# Side-chain requirements of a nanobody against a Fis family transcriptional regulator

One helical arginine of the target, a Fis family transcriptional regulator, meets aromatic, aliphatic and charged side chains of a 126-residue nanobody all at once.

Target sequence: MARTIPFARTNQAARARRSKTMPLPMPRAEVDRVCLQVHVALDAMRRGMGNVNAAQTLCQVMILTGLLAEAGYGDATFEQMRVAESVVSAAFDRGRDSNLWGLDDDGFRQIAAIVATYDYQMQLAPLAAIAEASDRLERFRAGESFDQLLRKRA

Starting binder: QVQLQESGGGLVQPGGSLRLSCAASGFDLEDYRVYWVRQAPEKGLEWVSTISSDTDPTYYKDSVKGRFTVSRDNAKNTLYLQMNSLKPEDAAQYYCAKDDFLVLFRGYFGNPFDYRGQGTQVTVSS

Here is the predicted structure of the unmutated complex.
Amino acid sequence: MARTIPFARTNQAARARRSKTMPLPMPRAEVDRVCLQVHVALDAMRRGMGNVNAAQTLCQVMILTGLLAEAGYGDATFEQMRVAESVVSAAFDRGRDSNLWGLDDDGFRQIAAIVATYDYQMQLAPLAAIAEASDRLERFRAGESFDQLLRKRA
Amino acid sequence: QVQLQESGGGLVQPGGSLRLSCAASGFDLEDYRVYWVRQAPEKGLEWVSTISSDTDPTYYKDSVKGRFTVSRDNAKNTLYLQMNSLKPEDAAQYYCAKDDFLVLFRGYFGNPFDYRGQGTQVTVSS
Repeated sequence: MARTIPFARTNQAARARRSKTMPLPMPRAEVDRVCLQVHVALDAMRRGMGNVNAAQTLCQVMILTGLLAEAGYGDATFEQMRVAESVVSAAFDRGRDSNLWGLDDDGFRQIAAIVATYDYQMQLAPLAAIAEASDRLERFRAGESFDQLLRKRA
Repeated sequence: QVQLQESGGGLVQPGGSLRLSCAASGFDLEDYRVYWVRQAPEKGLEWVSTISSDTDPTYYKDSVKGRFTVSRDNAKNTLYLQMNSLKPEDAAQYYCAKDDFLVLFRGYFGNPFDYRGQGTQVTVSS
């Protein structure tokens, strides 16, 4: 199952390299790989040819974008994320009810704006910042930091 | 269709025991990390435990360690939470959740109360 963010493995490599290259951005090849995966998912959802995995990928990416924005990288706002949550929740409802996984024009624009911020973040944020955001996401997935995450956004 | 259905809640006295069930359909539980979370009235969601796939460990919130045990029956595609030595602070609506970025995204950026599924109620009173 493609539940794990592809760049989770990339973050292992980035952590090893981070000890020597912490202020530097992610290598171009890694940026291209992770950004391609997101845009494939977004395009599939745009065309109504998505699936649950594409929708999950968009959610994962938007969490990371929000975490990086909180750390000072990129311009995504909490309000954009709340709107995006409503958009993807509706997309999941439709997908589970009708097996049609897609975004309408308004939903696509909302999600695409966040993905554009993600593109900037992957190109320009230091490896250390991306690694820290990825580590926070893994702690959320493990459950250990879930209560702390909810408190911080208040 | 993908579903998780919680059951086994009820009323117990302090020190009592309950066993919650989480039956999965539409996917194989053994392939995913799965959570038990709980929500007391007018409080936020609280993580309780995580059971991982075969290669990853099981984790518990410190306040339930030694009292709660998660287990999995792959033949029945069902997750269990054995709760012993129950305390009043354990009273809550209990949910199981698949490792699911929608759930995480809703918890982080959405309305915290939209996080609710069906769940099963555990009440502890003397």

That residue is target Arg141, with both chains numbered sequentially rather than by an antibody scheme. All structures and effects on binding are computational judgements, not measurements. Each mutant is compared with the baseline, the best design up to that point.

## p.Tyr108Glu and p.Phe109Asp

Together, p.Tyr108Glu and p.Phe109Asp in the binder's CDR3 loop are expected to lower affinity. Tyr108 lies against target Leu67 and Leu149 and hydrogen-bonds to Glu70, while Phe109 rests on target Phe78 and Met81. The mutant cannot be placed reliably, but carboxylates probably suit this greasy, partly acidic surface poorly. The baseline stands.

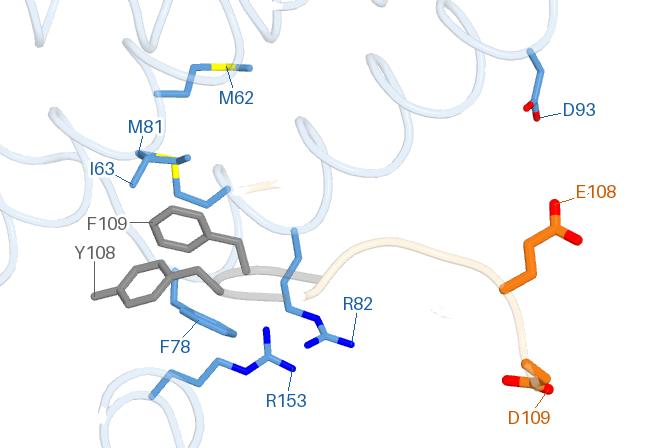
Mutations p.Tyr108Glu and p.Phe109Asp (old side chains gray, new orange), with target Phe78, Met81 and Arg153 in blue. Throughout, dashed lines are the polar contacts of just the one model drawn; some don't hold up in repeat predictions, and the text doesn't count them.

## p.Asp99Arg and p.Phe109Asp

The p.Asp99Arg and p.Phe109Asp substitutions reduce predicted affinity. Asp99 in CDR3 forms a salt bridge with target Arg141, so reversing its charge may add repulsion to the loss of the Phe109 ring. No dependable pose emerges, and neither mutation is kept.

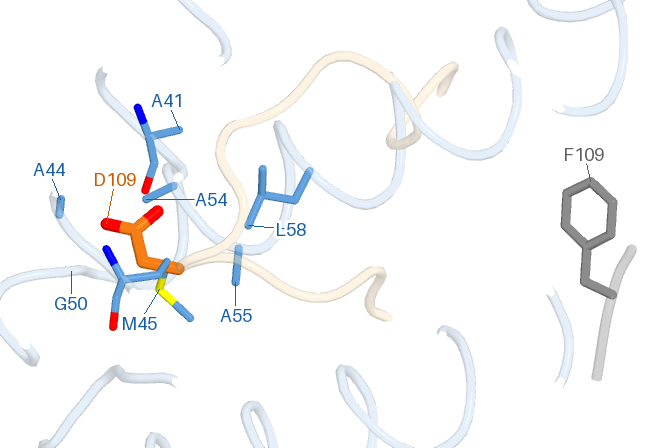
Mutation p.Phe109Asp, with target Met45, Ala55 and Leu58.

## p.Gly107Met and p.Phe113Asp

The sequence containing p.Gly107Met and p.Phe113Asp is predicted to bind more tightly. In CDR3, Gly107 only grazes target Leu150, whereas methionine reaches target Phe140, plausibly burying more nonpolar surface. Position 113 makes no lasting contact in either form, though its contribution cannot be excluded. Both mutations enter the baseline.

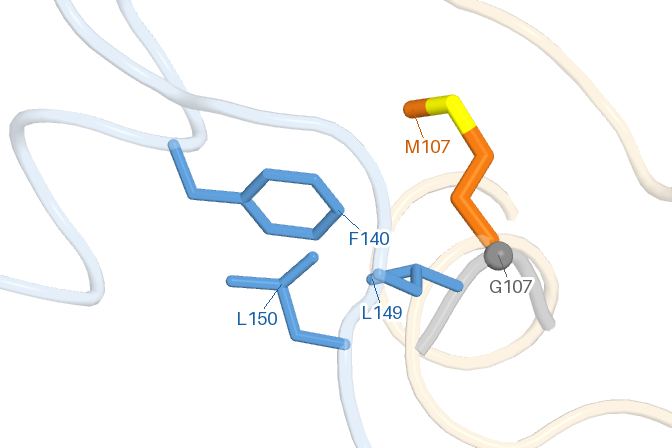
Mutation p.Gly107Met, with target Phe140, Leu149 and Leu150.

## p.Asp54Ser, p.Met107Gly and p.Phe109Asp

Combining p.Asp54Ser, p.Met107Gly and p.Phe109Asp is expected to lower affinity sharply. Asp54 in CDR2 has no stable partner, but Met107 covers target Phe140, and Phe109 covers target Gly66, Phe78 and Met81. The mutant's pose is uncertain, and losing two hydrophobic side chains is the likeliest cause of the decline. The baseline is unchanged.

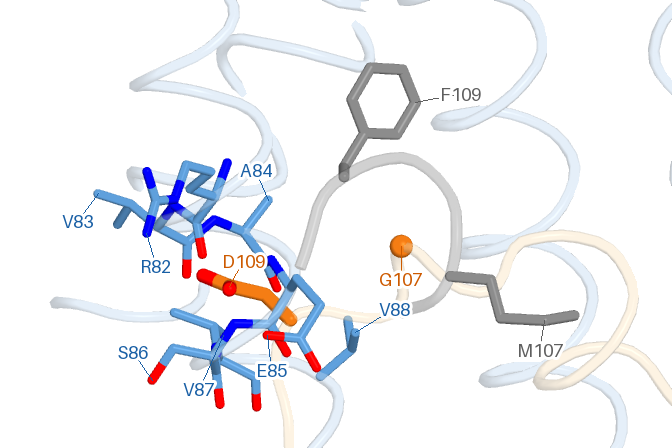
Mutations p.Phe109Asp and p.Met107Gly, with target Arg82 through Val88.

## p.Asp54Pro and p.Pro112Gly

The p.Asp54Pro and p.Pro112Gly substitutions enhance predicted affinity. Pro112 in CDR3 gives up its contact with target Arg153, and neither new residue steadily touches the target, so local contacts do not explain the gain. Backbone hydrogen bonds appear between binder Tyr108 and target Arg153, and between binder Asp62 and target Asp147, suggesting that the binder settles differently. Both mutations are carried forward.

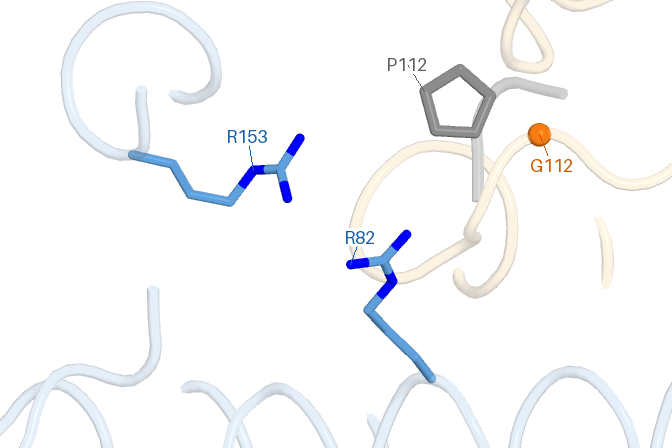
Mutation p.Pro112Gly, with target Arg82 and Arg153.

## p.Leu104Ile and p.Tyr108Phe

The sequence containing p.Leu104Ile and p.Tyr108Phe is modelled as binding more loosely. Ile104 in CDR3 preserves leucine's contacts with target Phe140 and Arg141 and adds Ile63. Phe108 still meets target Leu67 but lacks the hydroxyl that bonds to Glu70. That loss may explain the result, although isoleucine's branching could also strain the loop. Neither is retained.

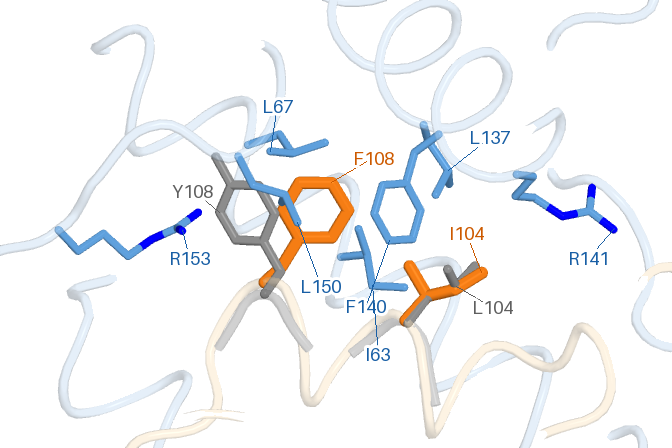
Mutations p.Tyr108Phe and p.Leu104Ile, with target Ile63, Leu67 and Phe140.

## p.Thr50Gln and p.Asp99Glu

Introducing p.Thr50Gln and p.Asp99Glu is expected to lower affinity greatly. Thr50 in CDR2 sits against target Ala142, which glutamine merely brushes. Glu99 keeps the salt bridge to target Arg141, but binder Tyr59 loses contact with target Gly143 and Glu144. The longer side chains may disturb a close fit even with charge conserved. The baseline holds.

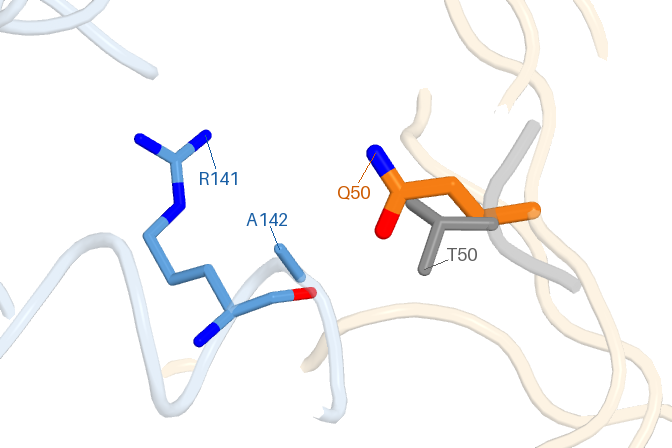
Mutation p.Thr50Gln, with target Arg141 and Ala142.

## p.Asp99Ala and p.Tyr108Asp

The p.Asp99Ala and p.Tyr108Asp substitutions severely reduce computed affinity. Alanine cannot pair with target Arg141, and aspartate puts a negative charge where tyrosine bonds to target Glu70. Both changes plausibly hurt, though no reliable pose shows how. The mutant is set aside.

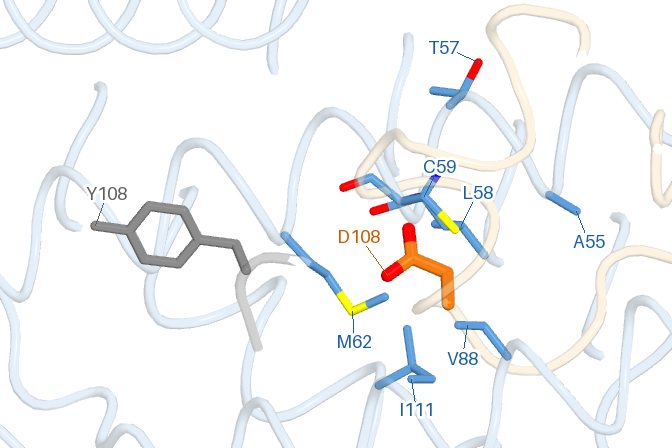
Mutation p.Tyr108Asp, with target Cys59, Met62 and Val88.

## p.Leu102Arg and p.Phe109Val

The sequence containing p.Leu102Arg and p.Phe109Val is predicted to bind far more loosely. Leu102 in CDR3 nestles among target Cys59, Val88, Ser89 and Phe92, a largely nonpolar patch unlikely to welcome arginine. Valine probably also underfills the space beside target Phe78 and Met81. The new geometry is unresolved, and the baseline remains.

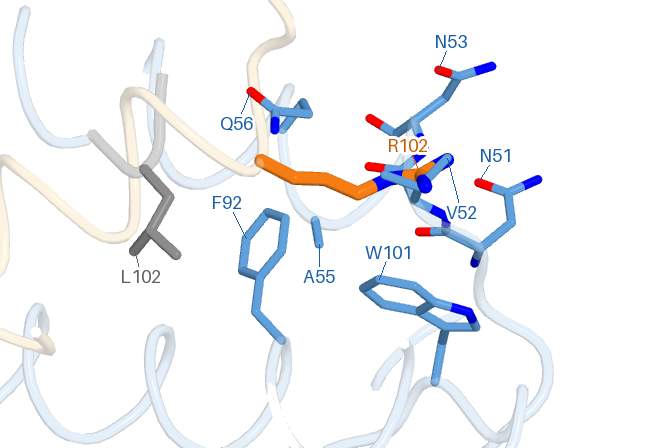
Mutation p.Leu102Arg, with target Gln56, Phe92 and Trp101.

## p.Asp99Asn and p.Asp113Asn

In the binder, p.Asp99Asn and p.Asp113Asn are expected to lower affinity steeply. Asn99 trades the salt bridge with target Arg141 for a hydrogen bond to its backbone, and binder Arg33 no longer lies against that arginine. Asn113 removes a like charge near target Glu85, which should be harmless, so position 99 is the likelier cause. Both mutations are dropped.

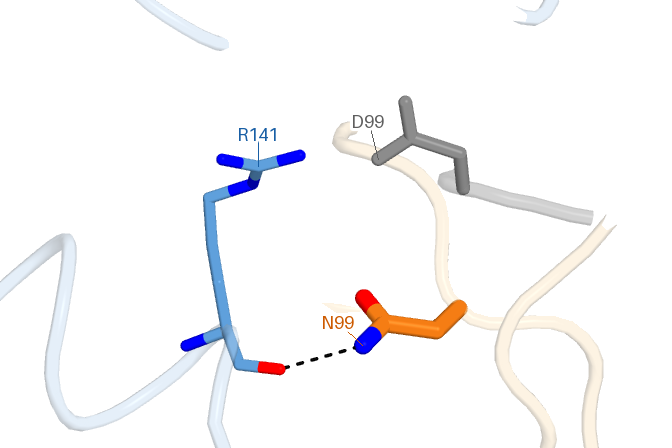
Mutation p.Asp99Asn, with target Arg141.

## p.Met107Thr and p.Gly110Glu

The p.Met107Thr and p.Gly110Glu substitutions greatly reduce predicted affinity. In this baseline Met107 leans on target Phe146, and Gly110 in CDR3 skims target Arg82 and Glu85. Threonine may be too short, and glutamate may crowd the helix or repel Glu85, but the mutant has no trustworthy pose. Neither is adopted.

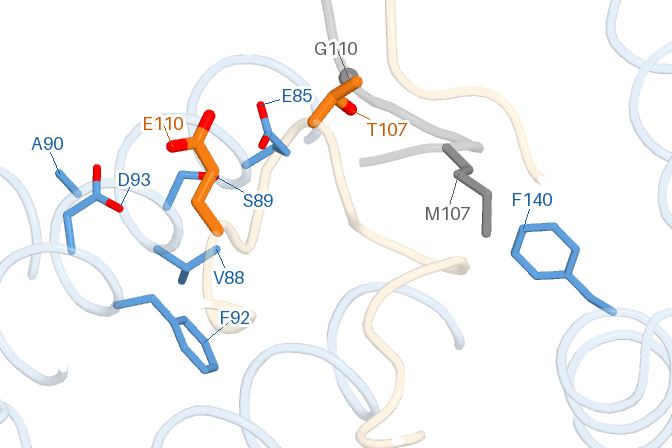
Mutations p.Met107Thr and p.Gly110Glu, with target Glu85, Phe92 and Phe140.

## p.Phe101Tyr and p.Phe105Ile

The sequence containing p.Phe101Tyr and p.Phe105Ile is predicted to bind about as tightly as the baseline. In CDR3, Tyr101 retains the ring's packing and adds hydrogen bonds to target Gln60 and Arg141. Ile105 keeps phenylalanine's contacts with target Met62, Ile63 and Val88 but misses Met81 and Ala84. Gains and losses may cancel, and the baseline stays.

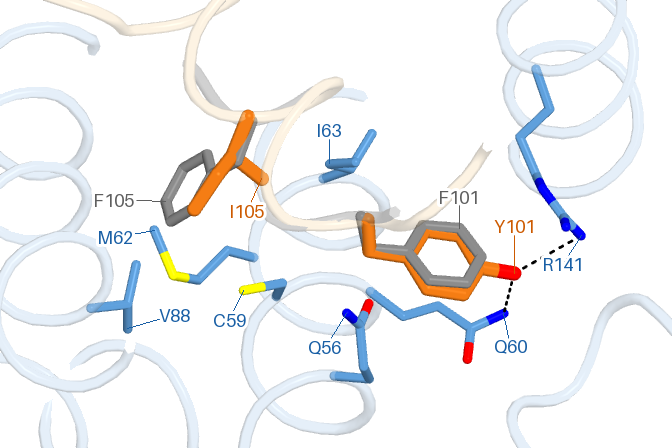
Mutations p.Phe101Tyr and p.Phe105Ile, with target Gln60, Met62 and Arg141.

## p.Arg33Phe, p.Asp99Ala and p.Leu102Phe

Jointly, p.Arg33Phe, p.Asp99Ala and p.Leu102Phe are expected to lower affinity drastically. The replacements cannot form the salt bridges from Arg33 in CDR1 to target Glu138 or from Asp99 to target Arg141. Phenylalanine may also overfill leucine's site beside target Phe92. The pose is indeterminate, and all three are discarded.

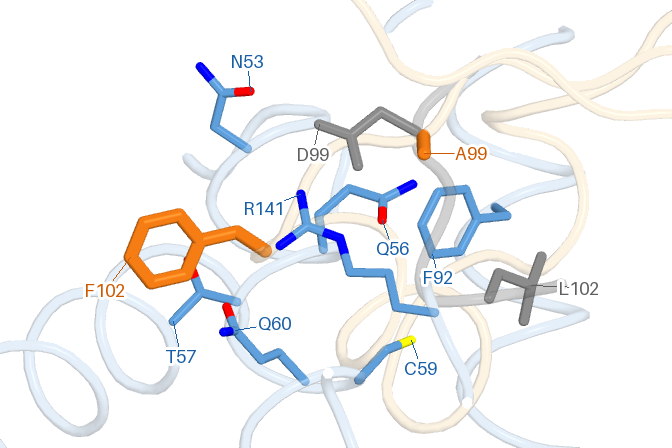
Mutations p.Leu102Phe and p.Asp99Ala, with target Cys59, Phe92 and Arg141.

## p.Ser52Asn, p.Pro54Asp and p.Asn111Ser

The p.Ser52Asn, p.Pro54Asp and p.Asn111Ser substitutions enhance computed affinity. Ser52 in CDR2 has no steady partner, whereas the longer asparagine hydrogen-bonds to the backbone of target Ala142. In CDR3, Ser111 exchanges asparagine's packing against target Arg82 for a hydrogen bond to Glu85. Position 54 reverts to aspartate, still without stable contact. The new bonds are plausible contributors, though neither is tested alone. All three mutations join the baseline.

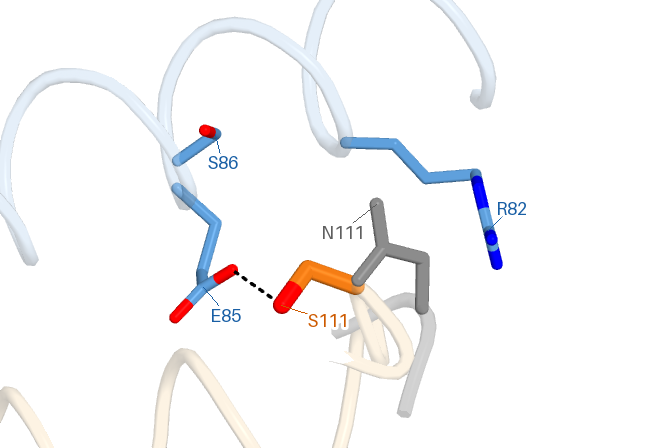
Mutation p.Asn111Ser, with target Arg82, Glu85 and Ser86.

## p.Arg33Lys, p.Asp100Tyr and p.Phe101Gln

The sequence containing p.Arg33Lys, p.Asp100Tyr and p.Phe101Gln is modelled as binding much more loosely. Tyrosine cannot reproduce the salt bridge from Asp100 in CDR3 to target Arg96, and glutamine lacks the ring that meets target Cys59, Gln60 and Arg141. Lysine conserves charge but perhaps not the fit to target Glu138. No credible pose separates these effects, and the baseline stands.

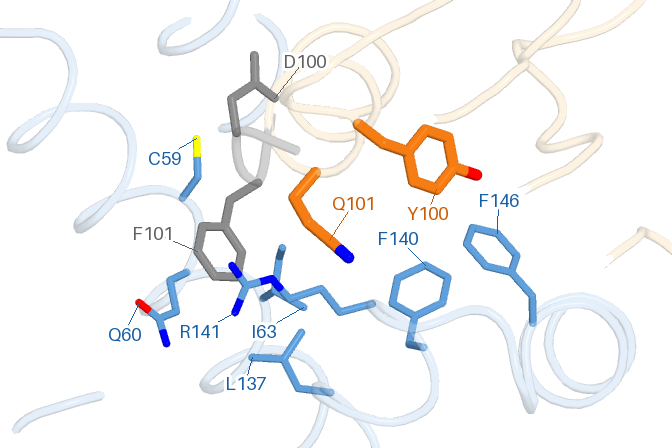
Mutations p.Phe101Gln and p.Asp100Tyr, with target Cys59, Gln60 and Arg141.

## The resulting design

The best design overall differs from the start by p.Ser52Asn, p.Gly107Met, p.Asn111Ser, p.Pro112Gly and p.Phe113Asp. Its predicted binding is far better, and its interface is modelled with confidence.

Final binder: QVQLQESGGGLVQPGGSLRLSCAASGFDLEDYRVYWVRQAPEKGLEWVSTINSDTDPTYYKDSVKGRFTVSRDNAKNTLYLQMNSLKPEDAAQYYCAKDDFLVLFRMYFGSGDDYRGQGTQVTVSS

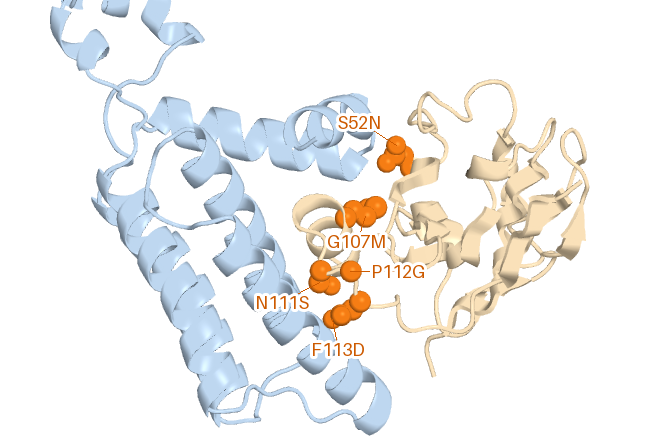
The final complex, with the target pale blue, the binder pale orange and side chains that differ from the start as orange spheres.

## What the target asks of a binder

The predictions favor a hydrophobic CDR3 spread across the target's helices: leucine at 102 and 104, methionine at 107, and aromatic rings at 101, 105, 108 and 109. Tyrosine appears preferable at 108, where it bonds to target Glu70, while Tyr101 and Ile105 are tolerated as a pair.

Around this core, they favor complementary charges, with binder Asp99, Asp100 and Arg33 facing target Arg141, Arg96 and Glu138, respectively. Small hydrogen-bonding residues at 52 and 111 and glycine at 112 accompany the gains.

Because mutations are tested in groups, single-position preferences remain inferences. The predictions nevertheless argue against placing charge at binder positions 102, 108, 109 or 110, shortening Met107, or replacing Asp99, even with glutamate or asparagine.